# Side-chain swaps in a minibinder against a YCII-related domain-containing protein

The binder covered a surface of the YCII-related domain-containing protein where helices bearing charged and nonpolar side chains met short strand segments and glycine-containing loops. All structures and binding effects described here were computed estimates and would need testing by experiment.

Target sequence: MDARQQLYLAVFVGSKDSAPMKAWLALSEDERRARERDGMAAWHAWVDRHREAIVELGGPLGKTKRIDTRGVADTANALGAFTIVRAASHDAAAALFEGHPHFTLFPGEAVEVMPILPVPGM

Starting binder, 75 residues: MNEKEVKRAFLDLIIVIVRKYARKILEEQGGGEADEDDVTLIAAFLIPFLYRYLLKKYRGDIRKVVREHGELLNQ

A model of the two together, with the target as the first chain:
Amino acid sequence: MDARQQLYLAVFVGSKDSAPMKAWLALSEDERRARERDGMAAWHAWVDRHREAIVELGGPLGKTKRIDTRGVADTANALGAFTIVRAASHDAAAALFEGHPHFTLFPGEAVEVMPILPVPGM
Amino acid sequence: MNEKEVKRAFLDLIIVIVRKYARKILEEQGGGEADEDDVTLIAAFLIPFLYRYLLKKYRGDIRKVVREHGELLNQ
Repeated sequence: MDARQQLYLAVFVGSKDSAPMKAWLALSEDERRARERDGMAAWHAWVDRHREAIVELGGPLGKTKRIDTRGVADTANALGAFTIVRAASHDAAAALFEGHPHFTLFPGEAVEVMPILPVPGM
Repeated sequence: MNEKEVKRAFLDLIIVIVRKYARKILEEQGGGEADEDDVTLIAAFLIPFLYRYLLKKYRGDIRKVVREHGELLNQ
């Protein structure tokens, strides 16, 4: 909306070895299903509540290839999904994700928010 | 089905579809049978995106989604 707002990349972080995932796997199937139902409703509501800030809803991220001087290899990281938002500040962008269902209902570890830096003169 | 039952079925259907898809992706990427912990992790990332995708594709008509795909809940 406002040309002065900055863009931020939000990455939904999680891994199978994390404490949240271990706690999740210890739940009964019924408990997990309830969390999943509540989580998808809460995430949907979160998207609707912040519709004007969301520039790109993004999506889940799949398998990772790493490319370096040794060539191409399969690797793993904790980057599970992303969203791009606009906000007046880094703190304002981070605040959008406080209490997010990714880590309050689903077994996500965190959301990490960083500015997409503008290229000088662009 | 009443509206509450349809909504519950729609949500349960999302979970079933996502777990099937996560397993398929992992088997295609890896050499062999998918690790169930990996299926669970990937499913958790997919669920909210499939939920919104289906709402958009069907213009919010979750009863149609359940009617067209509901047999998956019986498997």

Each design was made from, and compared with, the best so far, called the baseline. Positions refer to the binder, whereas residues named by letter and number, such as M40, belong to the target.

## The second helix and its surroundings

Design 1 swapped F to S at position 45 and F to N at position 49, both in the binder's second helix. The first ring had touched target F12, G14, G80 and H102, and the second W43, G58 to P60 and A81. The design ranked far lower. Serine reached only P60, and asparagine hydrogen-bonded to the G58 backbone, probably a poor exchange for aromatic packing at one or both sites.

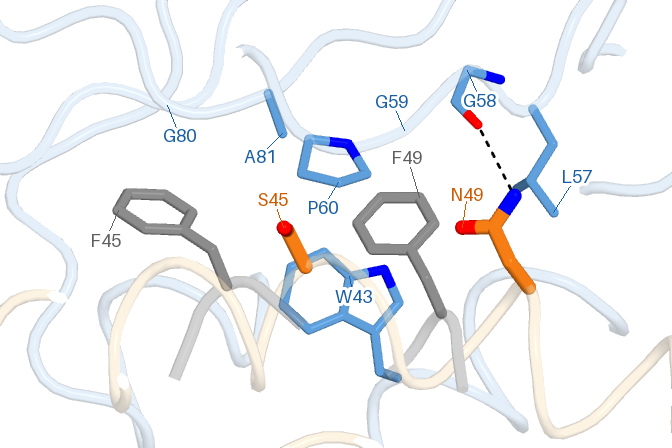
F to S at position 45 and F to N at position 49, with old side chains gray, new ones orange and target residues, including W43 and P60, blue. Dashes in these pictures mark polar contacts in a single prediction; a bond that most other predictions lack is treated as absent in the text.

Design 2 combined D to E at position 12, I to S at 14, D to K at 37 and L to S at 46, whose partners had been R37, M40, L25 and P60, respectively. It ranked worse. Those contacts all persisted, leaving the cause unclear, although serine offers little nonpolar surface.

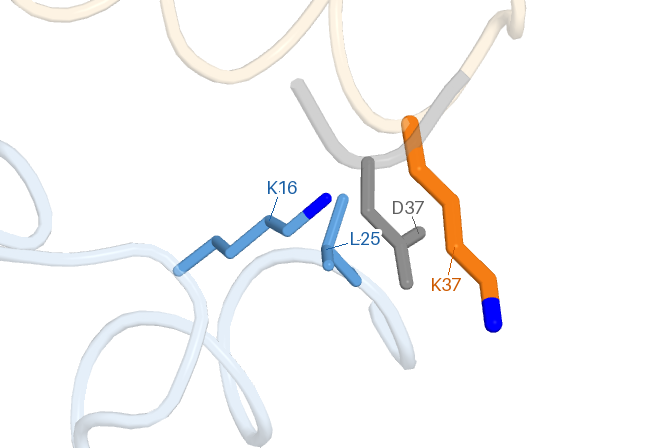
D to K at position 37, with target K16 and L25.

## The first helix at target M40

Design 3 swapped I to Y at position 14, which lay against M40. Its rank was essentially unchanged. Tyrosine kept that contact, suggesting room for a ring but no use for it.

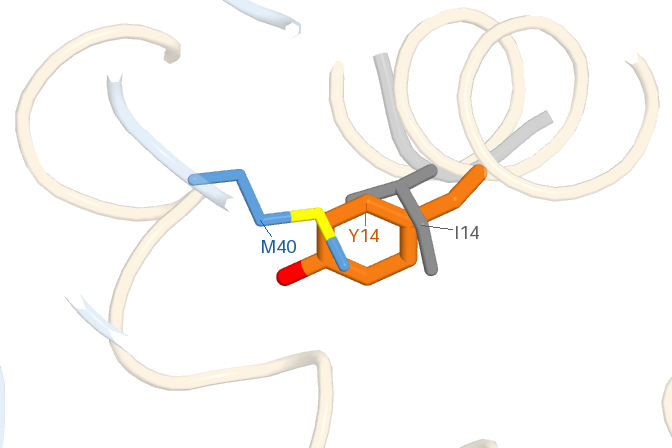
I to Y at position 14, with target M40.

Design 4 changed the same neighbor of M40, I to V at position 14. This swap was predicted to boost binding greatly and entered the baseline. Valine still touched M40, while positions 40, 41 and 44 gained contacts with R32, L25 and W24, and some contacts with S15 and K16 disappeared. The binder may have settled differently, but tyrosine had produced the same gains, so the contacts did not explain the benefit.

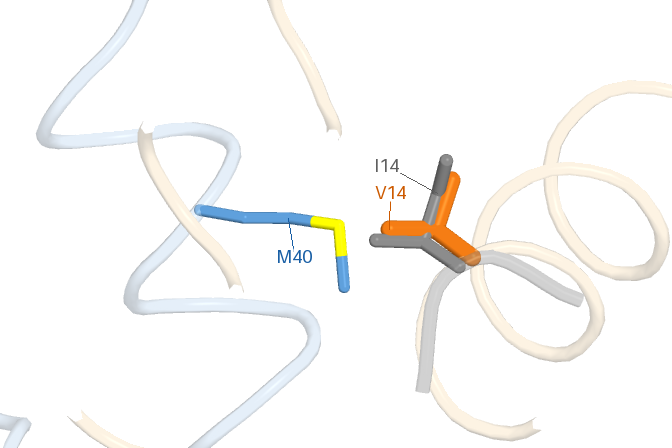
I to V at position 14, with target M40.

## Along the second helix

Design 5 swapped I to Y at position 47 and R to F at position 52. Isoleucine had touched E36, M40 and F106; arginine had met V47, hydrogen-bonded to H44 and formed a salt bridge with D48. The design ranked higher and became the baseline. Tyrosine added a hydrogen bond to E36, and phenylalanine lay against W43, H44, V47 and L57. That largely nonpolar patch plausibly suited a ring, though neither swap was tested alone.

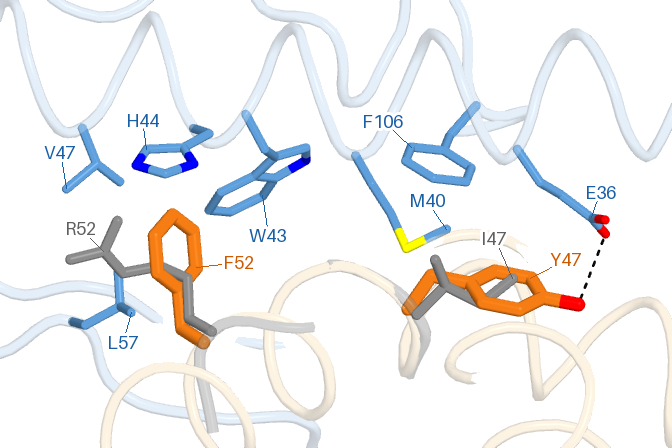
R to F at position 52 and I to Y at position 47, with target E36, W43 and L57.

Design 6 swapped T to E at position 40, I to L at 42, L to I at 46 and Y back to I at 47. Threonine had touched L25 and R32, position 42 had no stable partner, leucine had met P60, and tyrosine had hydrogen-bonded to E36. The result was superior by the score, and all four swaps were carried forward. Glutamate formed salt bridges with R32 and R33 and a hydrogen bond to W24. These may have outweighed its closeness to acidic E36 and the loss of tyrosine's bond.

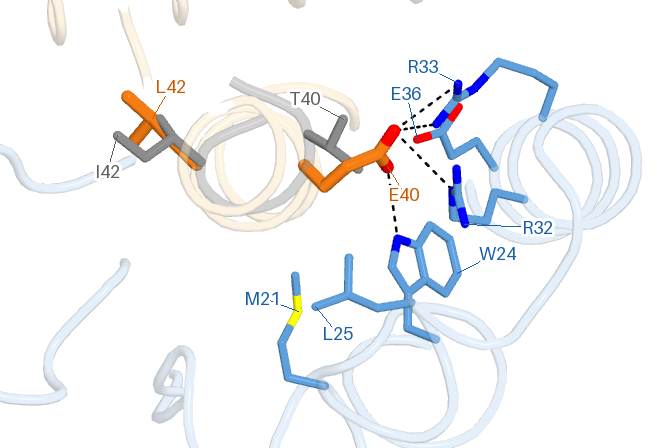
T to E at position 40 and I to L at position 42, with target W24, R32 and R33.

Design 7 swapped L to S at position 41, P to M at 48, F to Y at 49 and Y to W at 51. Leucine had touched S15, K16 and M21; proline, W43 and F106; phenylalanine, W43, L57 to P60 and A81; and tyrosine, M40 and H44. Predicted binding weakened sharply. The binder shifted, serine only grazed M21 and L25, and positions 48 and 49 left W43, which tryptophan now reached. Together the swaps probably disrupted the fit of the helix.

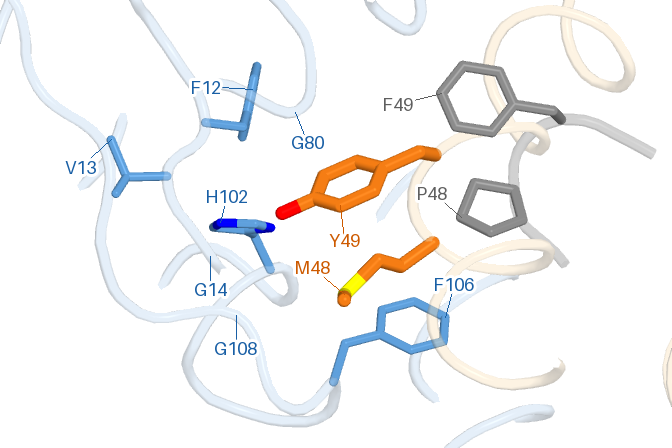
F to Y at position 49 and P to M at position 48, with target G80, H102 and F106 and the old binder overlaid on the new pose.

Design 8 swapped I to F at position 46, F to V at 49, Y to T at 51 and F to N at 52. Isoleucine had touched P60, and the rings had spanned M40, W43, H44, V47 and the L57 to P60 loop. It ranked far worse. Position 46 kept P60, but the smaller side chains no longer reached W43, H44 or V47, suggesting that covering this target helix mattered.

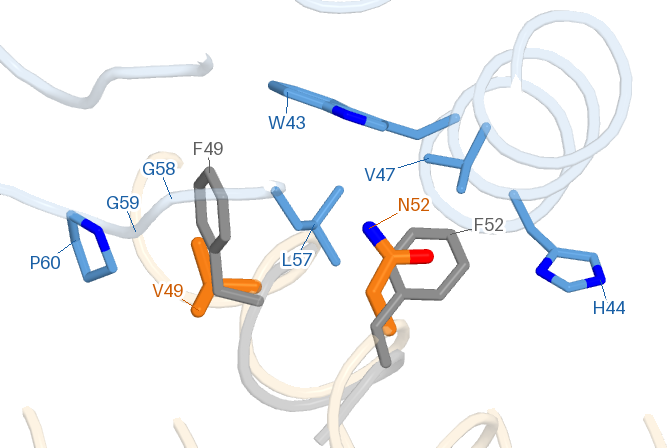
F to V at position 49 and F to N at position 52, with target W43, H44 and P60.

## Around target K16, L25 and R33

Design 9 swapped D to W at position 37, which had rested on L25. It ranked level with the baseline and was not kept. Tryptophan also touched just L25, so its bulk apparently added little.

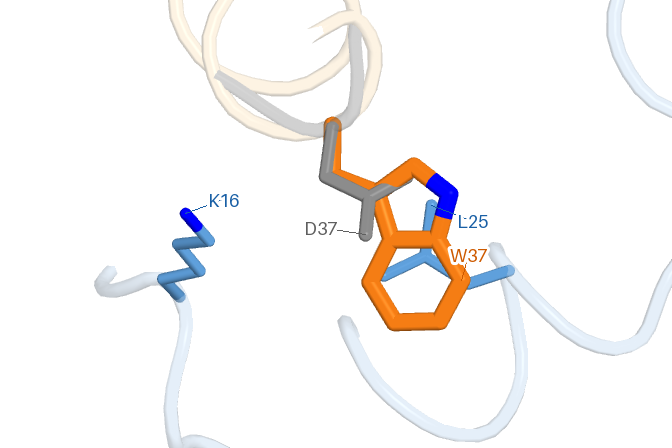
D to W at position 37, with target K16 and L25.

Design 10 swapped D to E at position 35, a loop residue salt-bridged to K16. Predicted binding was much the same. The bridge survived, so either acid seemed able to reach the flexible lysine.

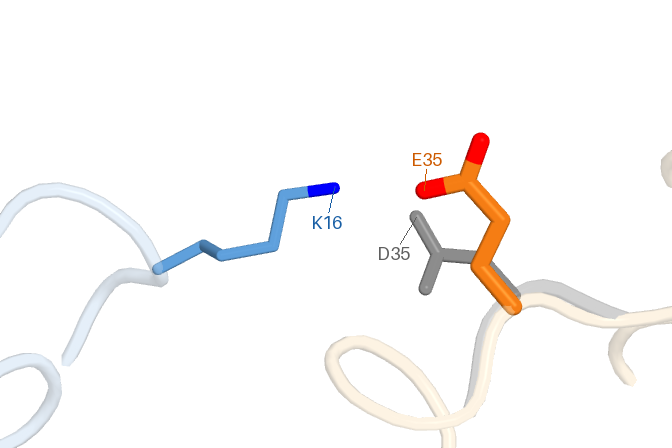
D to E at position 35, with target K16.

Design 11 swapped R to Y at position 19, where arginine had lain against the similarly charged R33. The ranking hardly moved. Tyrosine hydrogen-bonded to R33 and E36, but competition from water may have limited the value of those bonds.

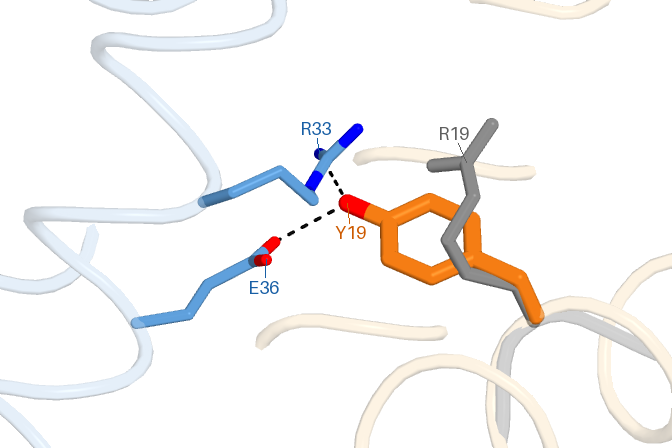
R to Y at position 19, with target R33 and E36.

## The target's strands and adjoining loops

Design 12 swapped F to N at position 45, whose ring had covered F12 to G14, G80 and H102. It was comparable to the baseline by the score. Only the G80 contact remained, so the contacts did not explain this tolerance. The loss in design 1, on an earlier baseline, therefore more likely arose from position 49 or from the combination.

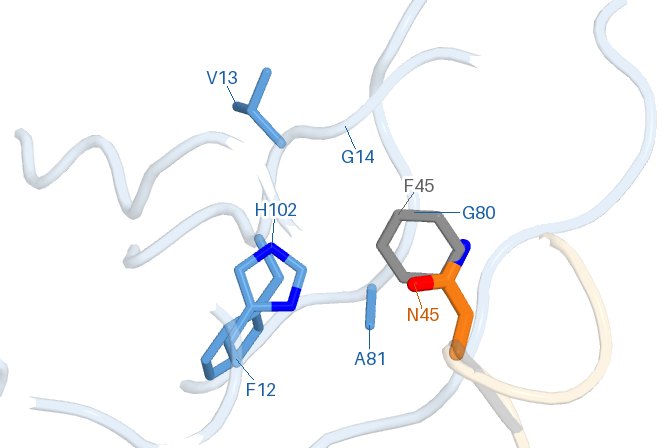
F to N at position 45, with target F12, G80 and H102.

Design 13 swapped D to T at position 35, a salt-bridge partner of K16. It ranked about the same. Threonine scarcely reached K16, suggesting that the bridge was dispensable, perhaps because the aspartate at position 38 also paired with this lysine.

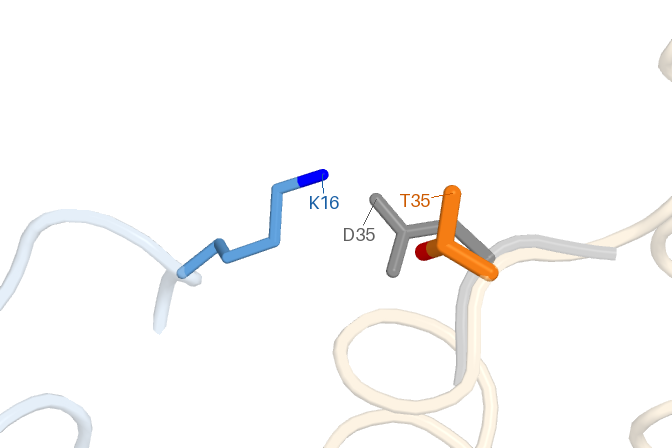
D to T at position 35, with target K16.

Design 14 swapped L to A at position 26, Q to D at 29, A to L at 44 and F to N at 45. Position 26 had lacked a stable partner; the others had touched K63, P107 and the patch around F12, respectively. No clear change in binding was predicted, and the baseline stayed. Aspartate made a backbone hydrogen bond with K63, leucine added M21, W24 and F106, and asparagine kept only G80. Gains and losses may have balanced, or each been small.

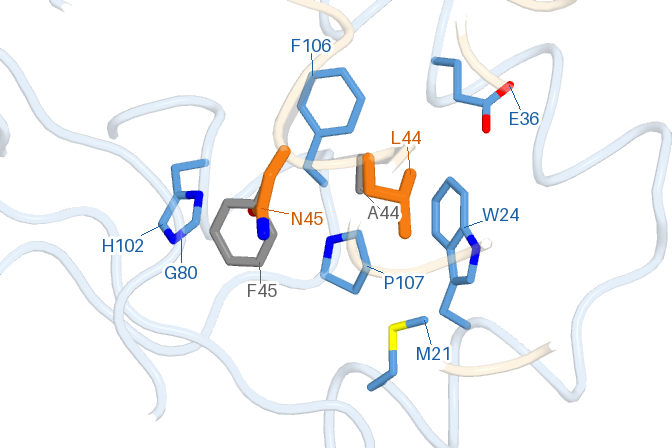
F to N at position 45 and A to L at position 44, with target W24, G80 and F106.

## The charged patches

Design 15 swapped D to E at position 12, E to D at 40, I to R at 47 and F to Y at 52. Position 12 had paired with R37, and position 40 with R32 and R33. Isoleucine had touched E36, M40 and F106, and phenylalanine W43, H44, V47 and L57. The design was far inferior by the score. Positions 12 and 47 gained salt bridges to R33 and E36, but the shorter acid at 40 lost its bridges and tyrosine left W43 and H44. Those losses, or a charge beside nonpolar M40 and F106, could have been responsible.

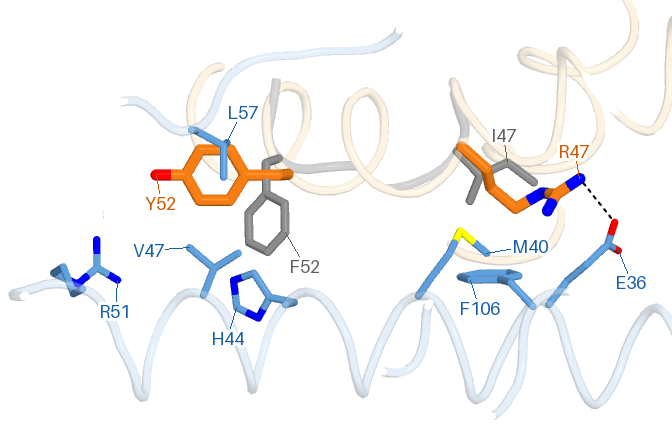
F to Y at position 52 and I to R at position 47, with target E36, H44 and F106.

Design 16 swapped R to Y at position 19 and Q to E at position 29, which had touched R33 and K63. It ranked alongside the baseline. Tyrosine again bonded to R33 and E36, while glutamate met K63 without a salt bridge, apparently adding little.

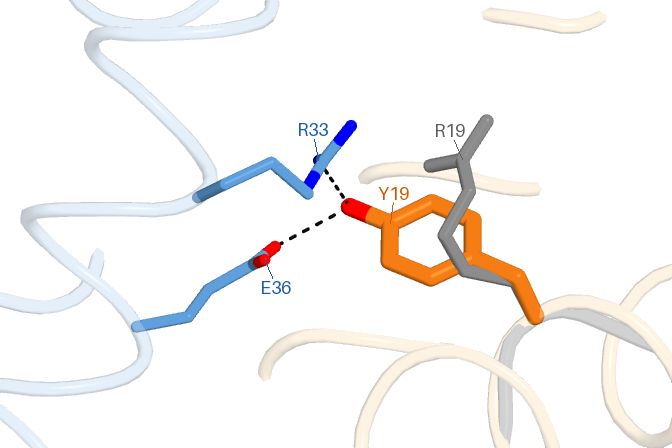
R to Y at position 19, with target R33 and E36.

Design 17 swapped D to Y at position 35 and D to V at position 37, the partners of K16 and L25. Predicted binding held steady. Tyrosine made no lasting contact and valine touched K16, M21 and L25, consistent with a permissive edge of the interface.

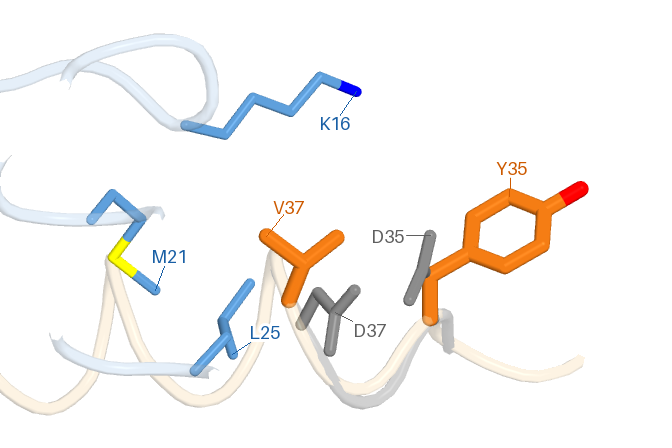
D to V at position 37 and D to Y at position 35, with target K16, M21 and L25.

## Across both helices

Design 18 swapped V to M at position 14, L to I at 41, A to T at 44 and F to D at 49. Valine had touched M40; leucine, S15, K16 and M21; alanine, P107; and phenylalanine, W43, L57 to P60 and A81. The combination was predicted to diminish binding. The first three positions kept most of their partners, but aspartate retained only G59 and P60. A charge in place of that ring was a plausible, though not isolated, cause.

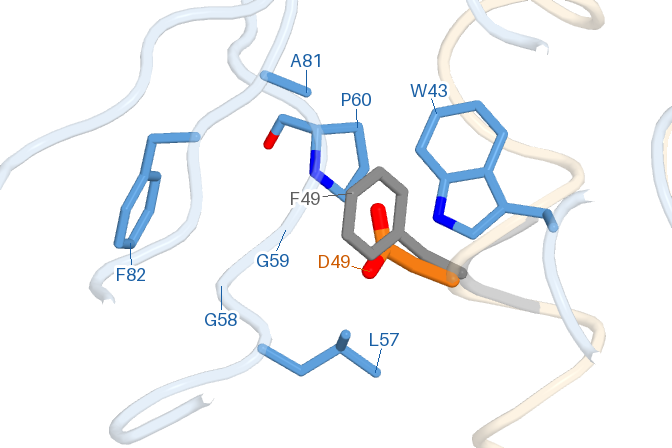
F to D at position 49, with target W43, G59, P60 and A81.

## The whole interface

Design 6 was the best overall and ranked far higher than the start, with a confidently predicted interface. It carried I to V at position 14, T to E at 40, I to L at 42, L to I at 46 and R to F at 52.

Final sequence: MNEKEVKRAFLDLVIVIVRKYARKILEEQGGGEADEDDVELLAAFIIPFLYFYLLKKYRGDIRKVVREHGELLNQ

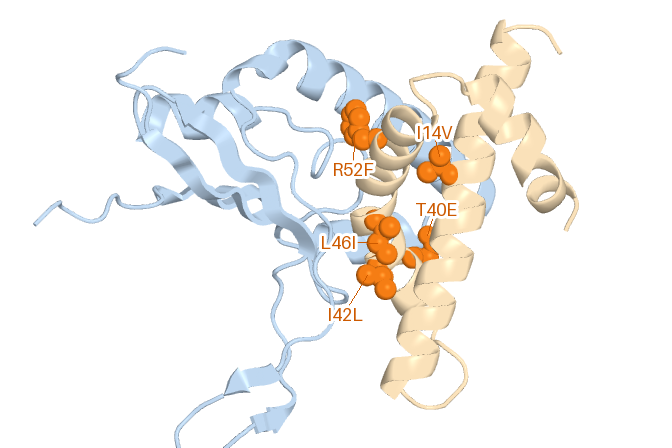
The final complex, with the target pale blue, the binder pale orange and side chains that differ from the start as orange spheres.

The predictions favored an aromatic cluster over target W43, H44 and the L57 to P60 loop, with phenylalanine at positions 49 and 52 and tyrosine at 51. They also favored valine at 14 against M40, glutamate at 40 reaching R32 and R33, and nonpolar packing from leucine at 41, isoleucine at 46 and 47, and proline at 48. Only the valine's benefit was isolated; the other preferences were inferred from combined swaps.

Positions 19, 29, 35, 37 and 45 tolerated change, and extra polar bonds did not reliably help. The predictions disfavored combinations that replaced the phenylalanine at 49, put serine in place of aliphatic contacts, or shortened the acid at 40 while placing a charge at 47.